# Side-chain recognition between a minibinder and a Spiroplasma methyltransferase

The target is peptide chain release factor N(5)-glutamine methyltransferase from an unclassified Spiroplasma, or possibly one domain of it.

Target sequence: MTYHQLLQKGQKLYADYRSHHCKWLLAHLADYSLQELYANLDIESKVSEEDFYALININLQGKPLAYILGYQTFLGRDFIVNPNVFIPRTETQELVENLLYYVDDYFQDVKQIKVLDIATGSGAIAISLALEEEKVFVVASDISSEALKVAKANALNLNCQNIKFVNSNLLASFVNNDDKFDILVCNPPYIGIDEQIENTVKDYEPHLALFATDNGLFFYKLIFKQVKTIMNNKYLLAFEFGYSQKAALEVLVKQYFATSEYEFIKDISDRWRMLFIYNE

Starting minibinder, 66 residues: MYKIISVFERPKTGELRVRLQDDDGDYAYVQYDANGKVLITNNIDPDDLDAAGVNYDAAREYLRER

The predicted pose of the binder on its target:
């Protein structure tokens, strides 16, 4: 059976939009890129029907494509993911891109920039920033040791060397320390406990990475309370947040950062997504 | 078929990061240096960029129009 015939048979097993997952599943099993799969459509498949249909059935049960493939692309690089980490989202890529604007503009004359990435998960933000800017050194932290195993594997696979990993409950490992940071970046859990989300996310992704009390504001409040004690005088704070949280989050920013500049930025879908706070 | 959905230019280096989307909604990525040389691709063959109409010149045009 050719790859083309196998792909067509697999696509017919789907009754919904997920039929386009078939090309990814087949390419994965063949150890091909999509381009390589398409170049070899008329070749006899090395992938068995049994193996291909097994993955299709797992996907039909609701398992996210990224967890089946074992990776998610983020800023053009493939990051290992498994159920111990949140799957990096497309909108989070813009946080890193906007952060690089601030690095270039606000830290132009700084020779080495020390960055703290809180709740690093797969390491997508931390590793991407470290690979895009050589003068940055990133401390990537997470409360989950299993998430840090994934992030460490990603750093190794992507040959990222200007990074280290720390197991920490938010800022706990960094307070009462003489070492200060120039930048803190965080995409914390911000989904409210009672908020409706897709079953594929709810059933398969780690709840520690998704949900927060206080209508999703809990982690922002904890960070805002202590973050100044770990930052240098010239600092930048960068956060992702849920689009409905802007008004409530702005109240907290004014409360904790009364004398600082701040900027709220929308993502490419025109939804509030990013917060930057900086001290002149 | 691909369309450009965003372009990030890094002013310090002149590098461009281009996000593309195909008809299925799947993403592809291209990163260019300041001179338009391809540095990184993901999920697209760099030899196909011209024929797909999503090359460096198209990315620069996209930036001018936003």
């Amino acid at each position: 059976m050719t790859y083309h015939q196998l792909l067509q048979k697999g696509q017919k097993l789907y009754a919904d939009y997920r039929s386009h997952h078939c090309k990814w599943l087949l390419a994965h099993l063949a150890d091909y890129s999509l381009q390589e799969l398409y170049a070899n459509l008329d070749i006899e498949s090395k992938v068995s029907e049994e193996d291909f249909y097994a993955l299709i059935n797992i996907n039909l049960q609701g398992k996210p494509l990224a967890y089946i493939l074992g990776y998610q692309t983020f800023l053009g690089r493939d990051f290992i993911v498994n159920p111990n980490v949140f799957i990096p989202r497309t909108e989070t890529q813009e946080l890193v891109e906007n952060l690089l604007y601030y690095v270039d503009d606000y830290f132009q004359d700084v020779k080495q920039i020390k960055v703290l990435d809180i709740a690093t998960g797969s390491g997508a933000i931390a590793i991407s920033l470290a690979l895009e800017e050589e003068k940055v050194f990133v401390v990537a932290s997470d409360i989950s040791s299993e998430a840090l195993k994934v992030a460490k594997a990603n750093a190794l696979n992507l040959n990222c060397q200007n990074i280290k990993f720390v197991n920490s409950n938010l800022l706990a490992s960094f307070v009462n320390n003489d070492d200060k940071f120039d930048i803190l970046v965080c995409n914390p859990p911000y989904i409210g406990i009672d908020e409706q989300i897709e079953n594929t996310v709810k059933d398969y992704e780690p709840h520690l990475a998704l949900f927060a009390t206080d209508n999703g504001l809990f982690f922002y409040k904890l960070i805002f309370k202590q973050v100044k004690t770990i930052m240098n005088n010239k600092y930048l704070l960068a956060f992702e947040f849920g689009y409905s949280q802007k008004a409530a989050l702005e109240v907290l920013v004014k409360q904790y950062f009364a004398t600082s500049e701040y900027e709220f930025i929308k993502d490419i879908s025109d939804r509030w997504r990013m917060l930057f706070i900086y001290n002149e | 078929m691909y369309k450009i959905i965003s372009v990030f230019e890094r002013p310090k280096t002149g590098e461009l990061r281009v996000r593309l989307q195909d008809d299925d909604g799947d993403y592809a990525y291209v990163q260019y240096d300041a001179n338009g040389k391809v540095l990184i691709t993901n999920n697209i063959d760099p030899d196909d960029l011209d024929a797909a109409g999503v090359n460096y010149d198209a990315a620069r045009e996209y930036l001018r129009e936003r």

The site is largely helical. It includes a patch formed by target His20, Lys23 and Trp24, a strand-and-loop segment from Thr73 to Asp78, and a surface where Leu100 and Tyr101 lie among the acidic Glu97, Asp104, Glu132 and Glu133. All structures and binding effects here are computed and would need checking by experiment.

## Trial 1: Phe8→Ile/Asp24→Asn

The predicted consequence of Phe8→Ile/Asp24→Asn is greatly weakened binding. In the binder's first strand, Phe8 rests against target Glu97, Leu100 and Tyr101, whereas isoleucine reaches only Glu97. Neutralizing loop residue Asp24 removes a salt bridge to target Lys23. Either loss could matter, and both substitutions are discarded.

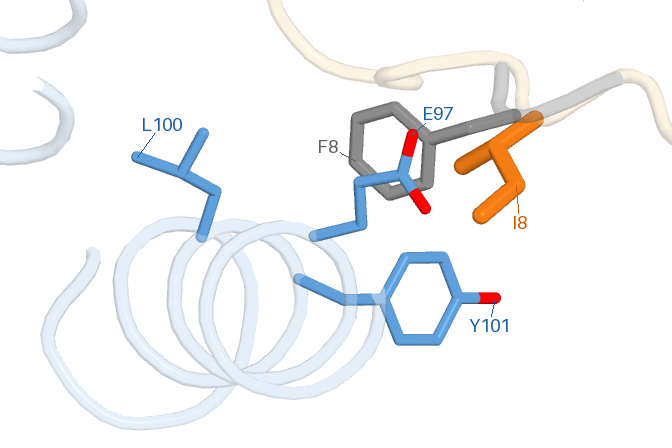
Phe8→Ile, with the old side chain gray, the new one orange, and target Glu97, Leu100 and Tyr101 blue. The close-ups each come from a single predicted structure, whose polar contacts are dashed; only those that persist from model to model count as bonds in the text.

## Trial 2: Glu9→Gln

The Glu9→Gln variant is predicted to roughly match the running best. This first-strand position loses its backbone hydrogen bond to target Tyr101, while binder Pro11 and Lys12 gain contacts with target Asp104, perhaps in compensation. Glu9 stays.

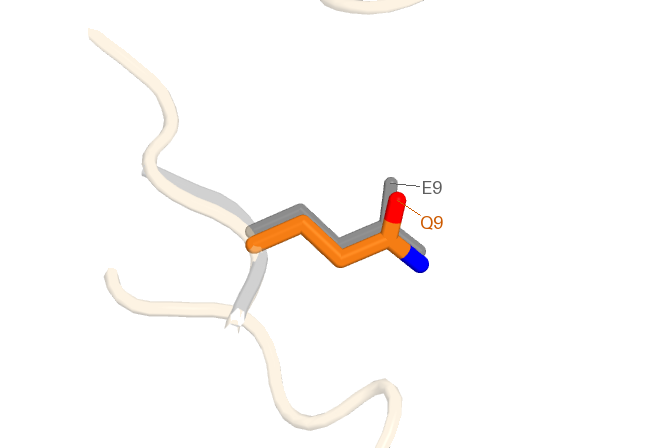
Glu9→Gln, with no target residue near enough to draw.

## Trial 3: Tyr27→Arg

Modelling places Tyr27→Arg below the running best. The third-strand tyrosine lies against target Thr90, which arginine only grazes, and binder Tyr29 exchanges target Thr73 and Gln93 for Leu75. Poorer local packing may contribute, and Tyr27 is retained.

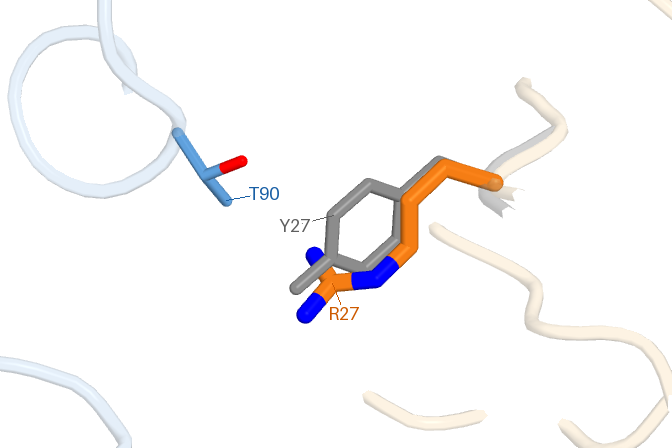
Tyr27→Arg beside target Thr90.

## Trial 4: Arg10→Val/Ile40→Lys

Much weaker binding is computed for Arg10→Val/Ile40→Lys. From the first strand, Arg10 forms salt bridges with target Asp104 and Glu133 and a hydrogen bond to the backbone of Glu132. Short, nonpolar valine supplies none of these. Position 40, in the fourth strand, makes little contact either way, so losing arginine is the likelier cause, though it is not tested alone. Neither change is kept.

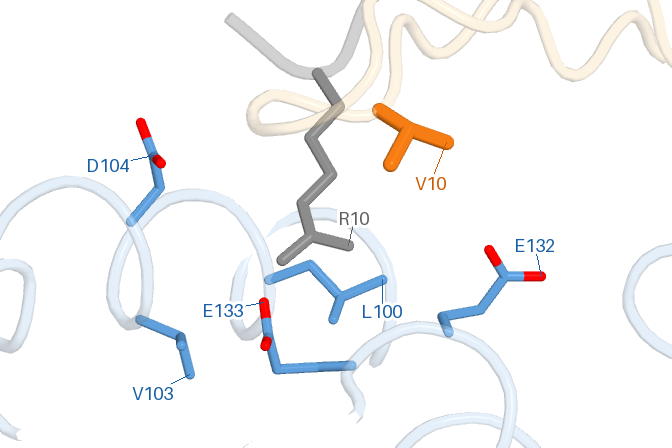
Arg10→Val among target Leu100, Asp104, Glu132 and Glu133.

## Trial 5: Asn42→Tyr

Asn42→Tyr lowers this binder's predicted affinity. The fourth-strand asparagine hydrogen-bonds to target Asp78 and the backbone of Gly76. Tyrosine keeps the Asp78 bond and adds packing, but the Gly76 bond disappears and binder Asn43 leaves target Trp24. Extra bulk apparently does not replace a well-placed amide, so Asn42 remains.

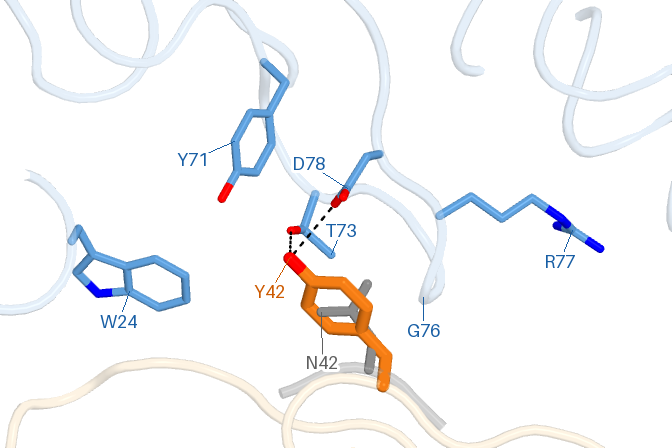
Asn42→Tyr with target Trp24, Thr73, Gly76 and Asp78.

## Trial 6: Asn43→Gly

After Asn43→Gly, the binder is expected to hold the target about as tightly as the running best does. Removing this loop side chain gives up its contact with target Trp24, which therefore seems to contribute little. The starting design remains the running best.

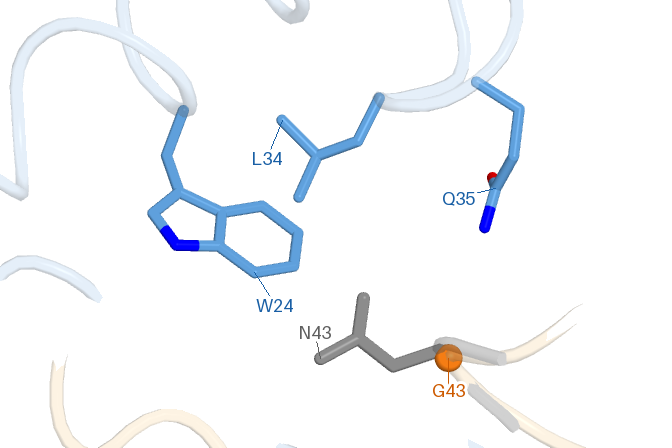
Asn43→Gly near target Trp24, Leu34 and Gln35.

## Trial 7: Gln31→Lys/Ile40→Leu

The modelled consequence of Gln31→Lys/Ile40→Leu is strengthened binding. In the third strand, Gln31 scarcely reaches target Glu132, but lysine forms a salt bridge with it, despite the nearby positive charge of target Arg77. Leucine settles against target Gly76, which isoleucine only brushed. Charge pairing and closer fit may both help, and the pair is carried forward as the new running best.

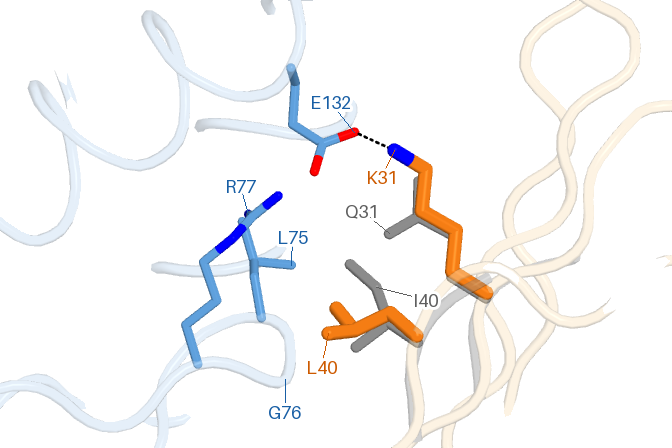
Gln31→Lys/Ile40→Leu with target Leu75, Gly76, Arg77 and Glu132.

## Trial 8: Lys31→Arg

The Lys31→Arg variant is predicted to underperform the running best. Both side chains pair with target Glu132 and sit near Arg77, so their own contacts do not explain the difference. Binder Arg17 loses its hold on target Leu75, suggesting that the larger guanidinium group disturbs a neighbour. Lys31 stays.

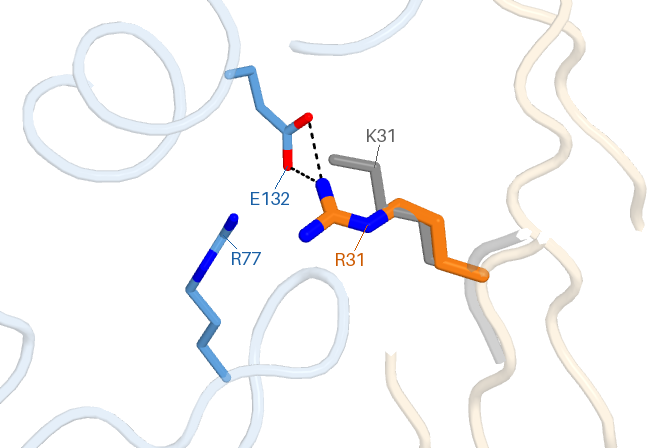
Lys31→Arg near target Arg77 and Glu132.

## Trial 9: Lys12→Glu/Tyr27→Phe

Calculation puts Lys12→Glu/Tyr27→Phe below the running best. Loop residue Lys12 touches target Asp104 and hydrogen-bonds to Gln108. Glutamate trades that bond for a backbone bond to Asp104, but brings two negative charges together. Phenylalanine preserves the packing against target Thr90. Repulsion is a plausible cause, although the missing hydroxyl cannot be excluded, and both changes are dropped.

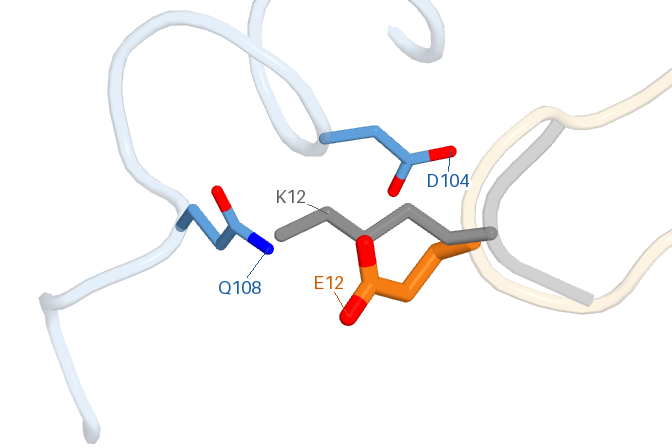
Lys12→Glu beside target Asp104 and Gln108.

## Trial 10: Asp24→Thr

Essentially unaltered binding is computed for Asp24→Thr. Aspartate's contact with target His20 and salt bridge to Lys23 give way to a hydrogen bond to Lys23. A neutral polar partner may suffice because binder Asp22 and Asp26 also pair with that lysine. The running best keeps Asp24.

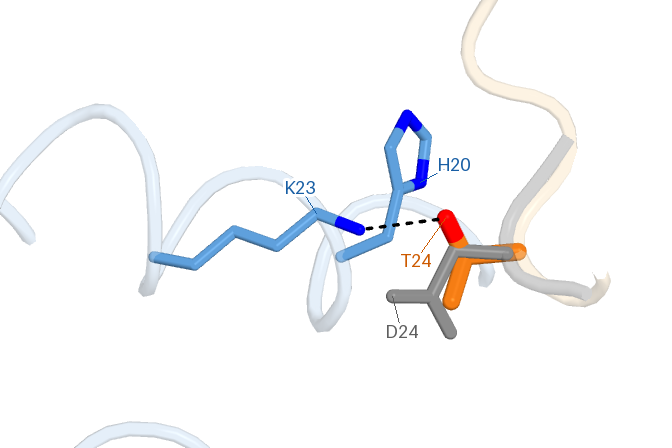
Asp24→Thr with target His20 and Lys23.

## Trial 11: Asn42→Leu

Asn42→Leu sharply lowers predicted affinity. Leucine lies against target Thr73 and Gly76, but its side chain cannot hydrogen-bond to Gly76 or Asp78. Tyrosine, which kept the Asp78 bond, carried a smaller penalty, supporting the inference that these polar links matter. Asn42 is again retained.

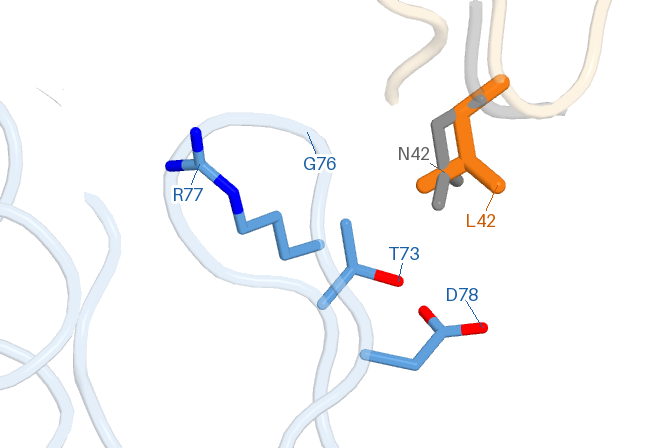
Asn42→Leu with target Thr73, Gly76, Arg77 and Asp78.

## Trial 12: Phe8→Arg/Tyr27→Gln

After Phe8→Arg/Tyr27→Gln, the modelled grip on the target is about as tight as that of the running best. Arginine replaces the ring's packing against target Leu100 and Tyr101 with a salt bridge to Glu97 and hydrogen bonds to Asn98 and Tyr101. Glutamine largely loses touch with target Thr90. Gains and losses may cancel, and neither substitution is adopted.

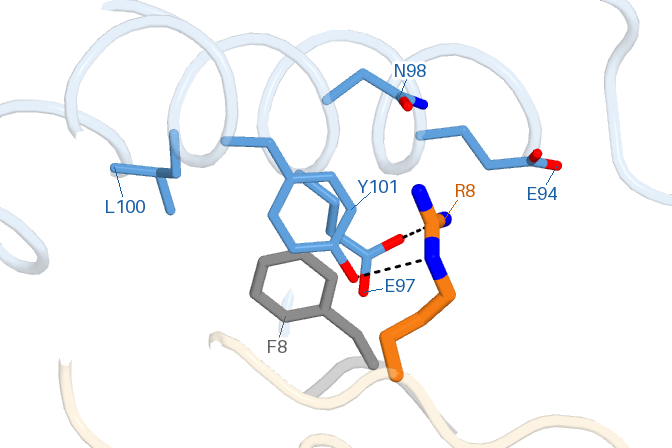
Phe8→Arg among target Glu97, Asn98, Leu100 and Tyr101.

## Trial 13: Arg17→Tyr

The predicted result of Arg17→Tyr is stronger binding. In the second strand, arginine pairs with target Glu132 and hydrogen-bonds to the backbone of Leu75, but lies near the like-charged Arg77. Tyrosine hydrogen-bonds to Glu132 and rests against both it and target Leu100. Relief of repulsion and new packing probably outweigh the losses, which include binder Tyr29's contacts with target Thr73 and Gln93. This design becomes the running best.

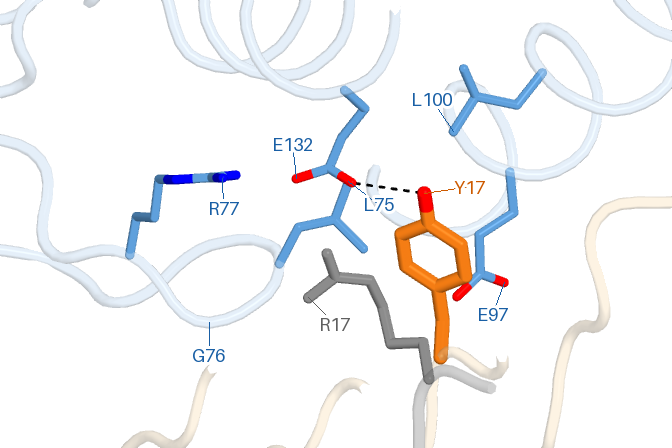
Arg17→Tyr with target Leu75, Arg77, Leu100 and Glu132.

## Trial 14: Asn43→His/Glu61→Lys

Asn43→His/Glu61→Lys roughly matches the running best in predicted binding. Histidine stays against target Trp24, reaches Tyr71, and exchanges a hydrogen bond to Gln35 for one to Asp78. Position 61, in the binder's second helix, has no stable target contact in either form. The added contacts bring no evident benefit, and the pair is left out.

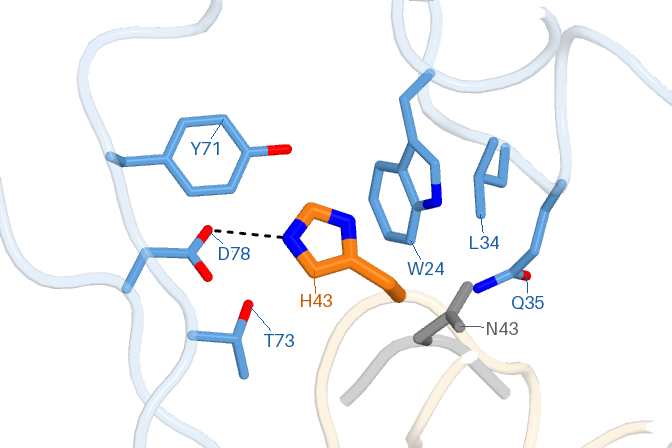
Asn43→His among target Trp24, Gln35, Tyr71 and Asp78.

## Trial 15: Arg10→His/Asp24→Leu

Modelling places Arg10→His/Asp24→Leu far below the running best. Histidine, shorter and mostly uncharged, keeps the bond to the backbone of target Glu132 but loses the salt bridges to Asp104 and Glu133. Leucine offers target Lys23 no polar partner. Both changes may contribute, and neither is kept.

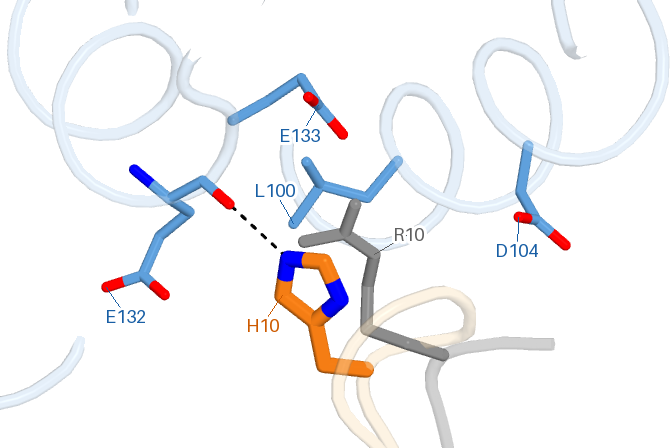
Arg10→His with target Leu100, Asp104, Glu132 and Glu133.

## The final design

The best design overall carries Arg17→Tyr/Gln31→Lys/Ile40→Leu. It is predicted to bind far better than the starting design, and its interface is modelled with confidence.

Final sequence: MYKIISVFERPKTGELYVRLQDDDGDYAYVKYDANGKVLLTNNIDPDDLDAAGVNYDAAREYLRER

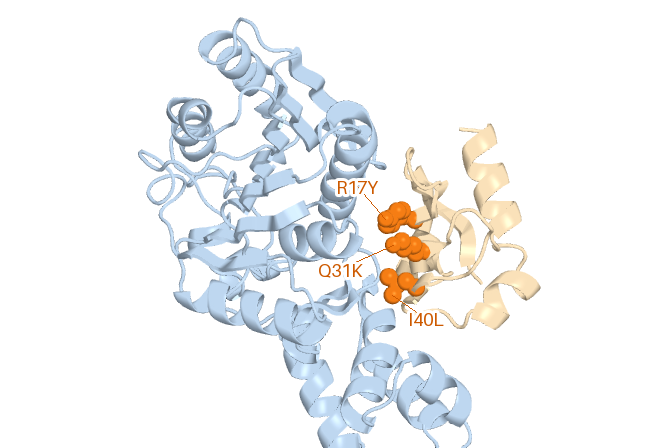
The final complex, with the target pale blue, the binder pale orange, and the substituted side chains as orange spheres.

## What this target wants from a binder

The predictions favor positive charge directed at the target's acidic surface: binder Arg10 spanning Asp104 and Glu133, and lysine rather than arginine at position 31 for Glu132. At binder position 17 they favor tyrosine, which engages target Glu132 and Leu100 without adding charge near Arg77. Around target Gly76 they favor the hydrogen-bonding amide of binder Asn42 and the packing of Leu40, whose benefit is seen only together with Lys31.

Elsewhere, the models support keeping the rings of binder Phe8 and Tyr27, although arginine and glutamine there are tolerated as a pair, and keeping acidic or hydrogen-bonding side chains facing target Lys23. Binder positions 9 and 43 appear more permissive.

The clearest changes to avoid are leucine or tyrosine at binder position 42 and arginine at 27 or 31. On the evidence of paired substitutions only, the predictions also disfavor removing Arg10, shrinking Phe8 to isoleucine, or placing an acid at position 12 beside target Asp104.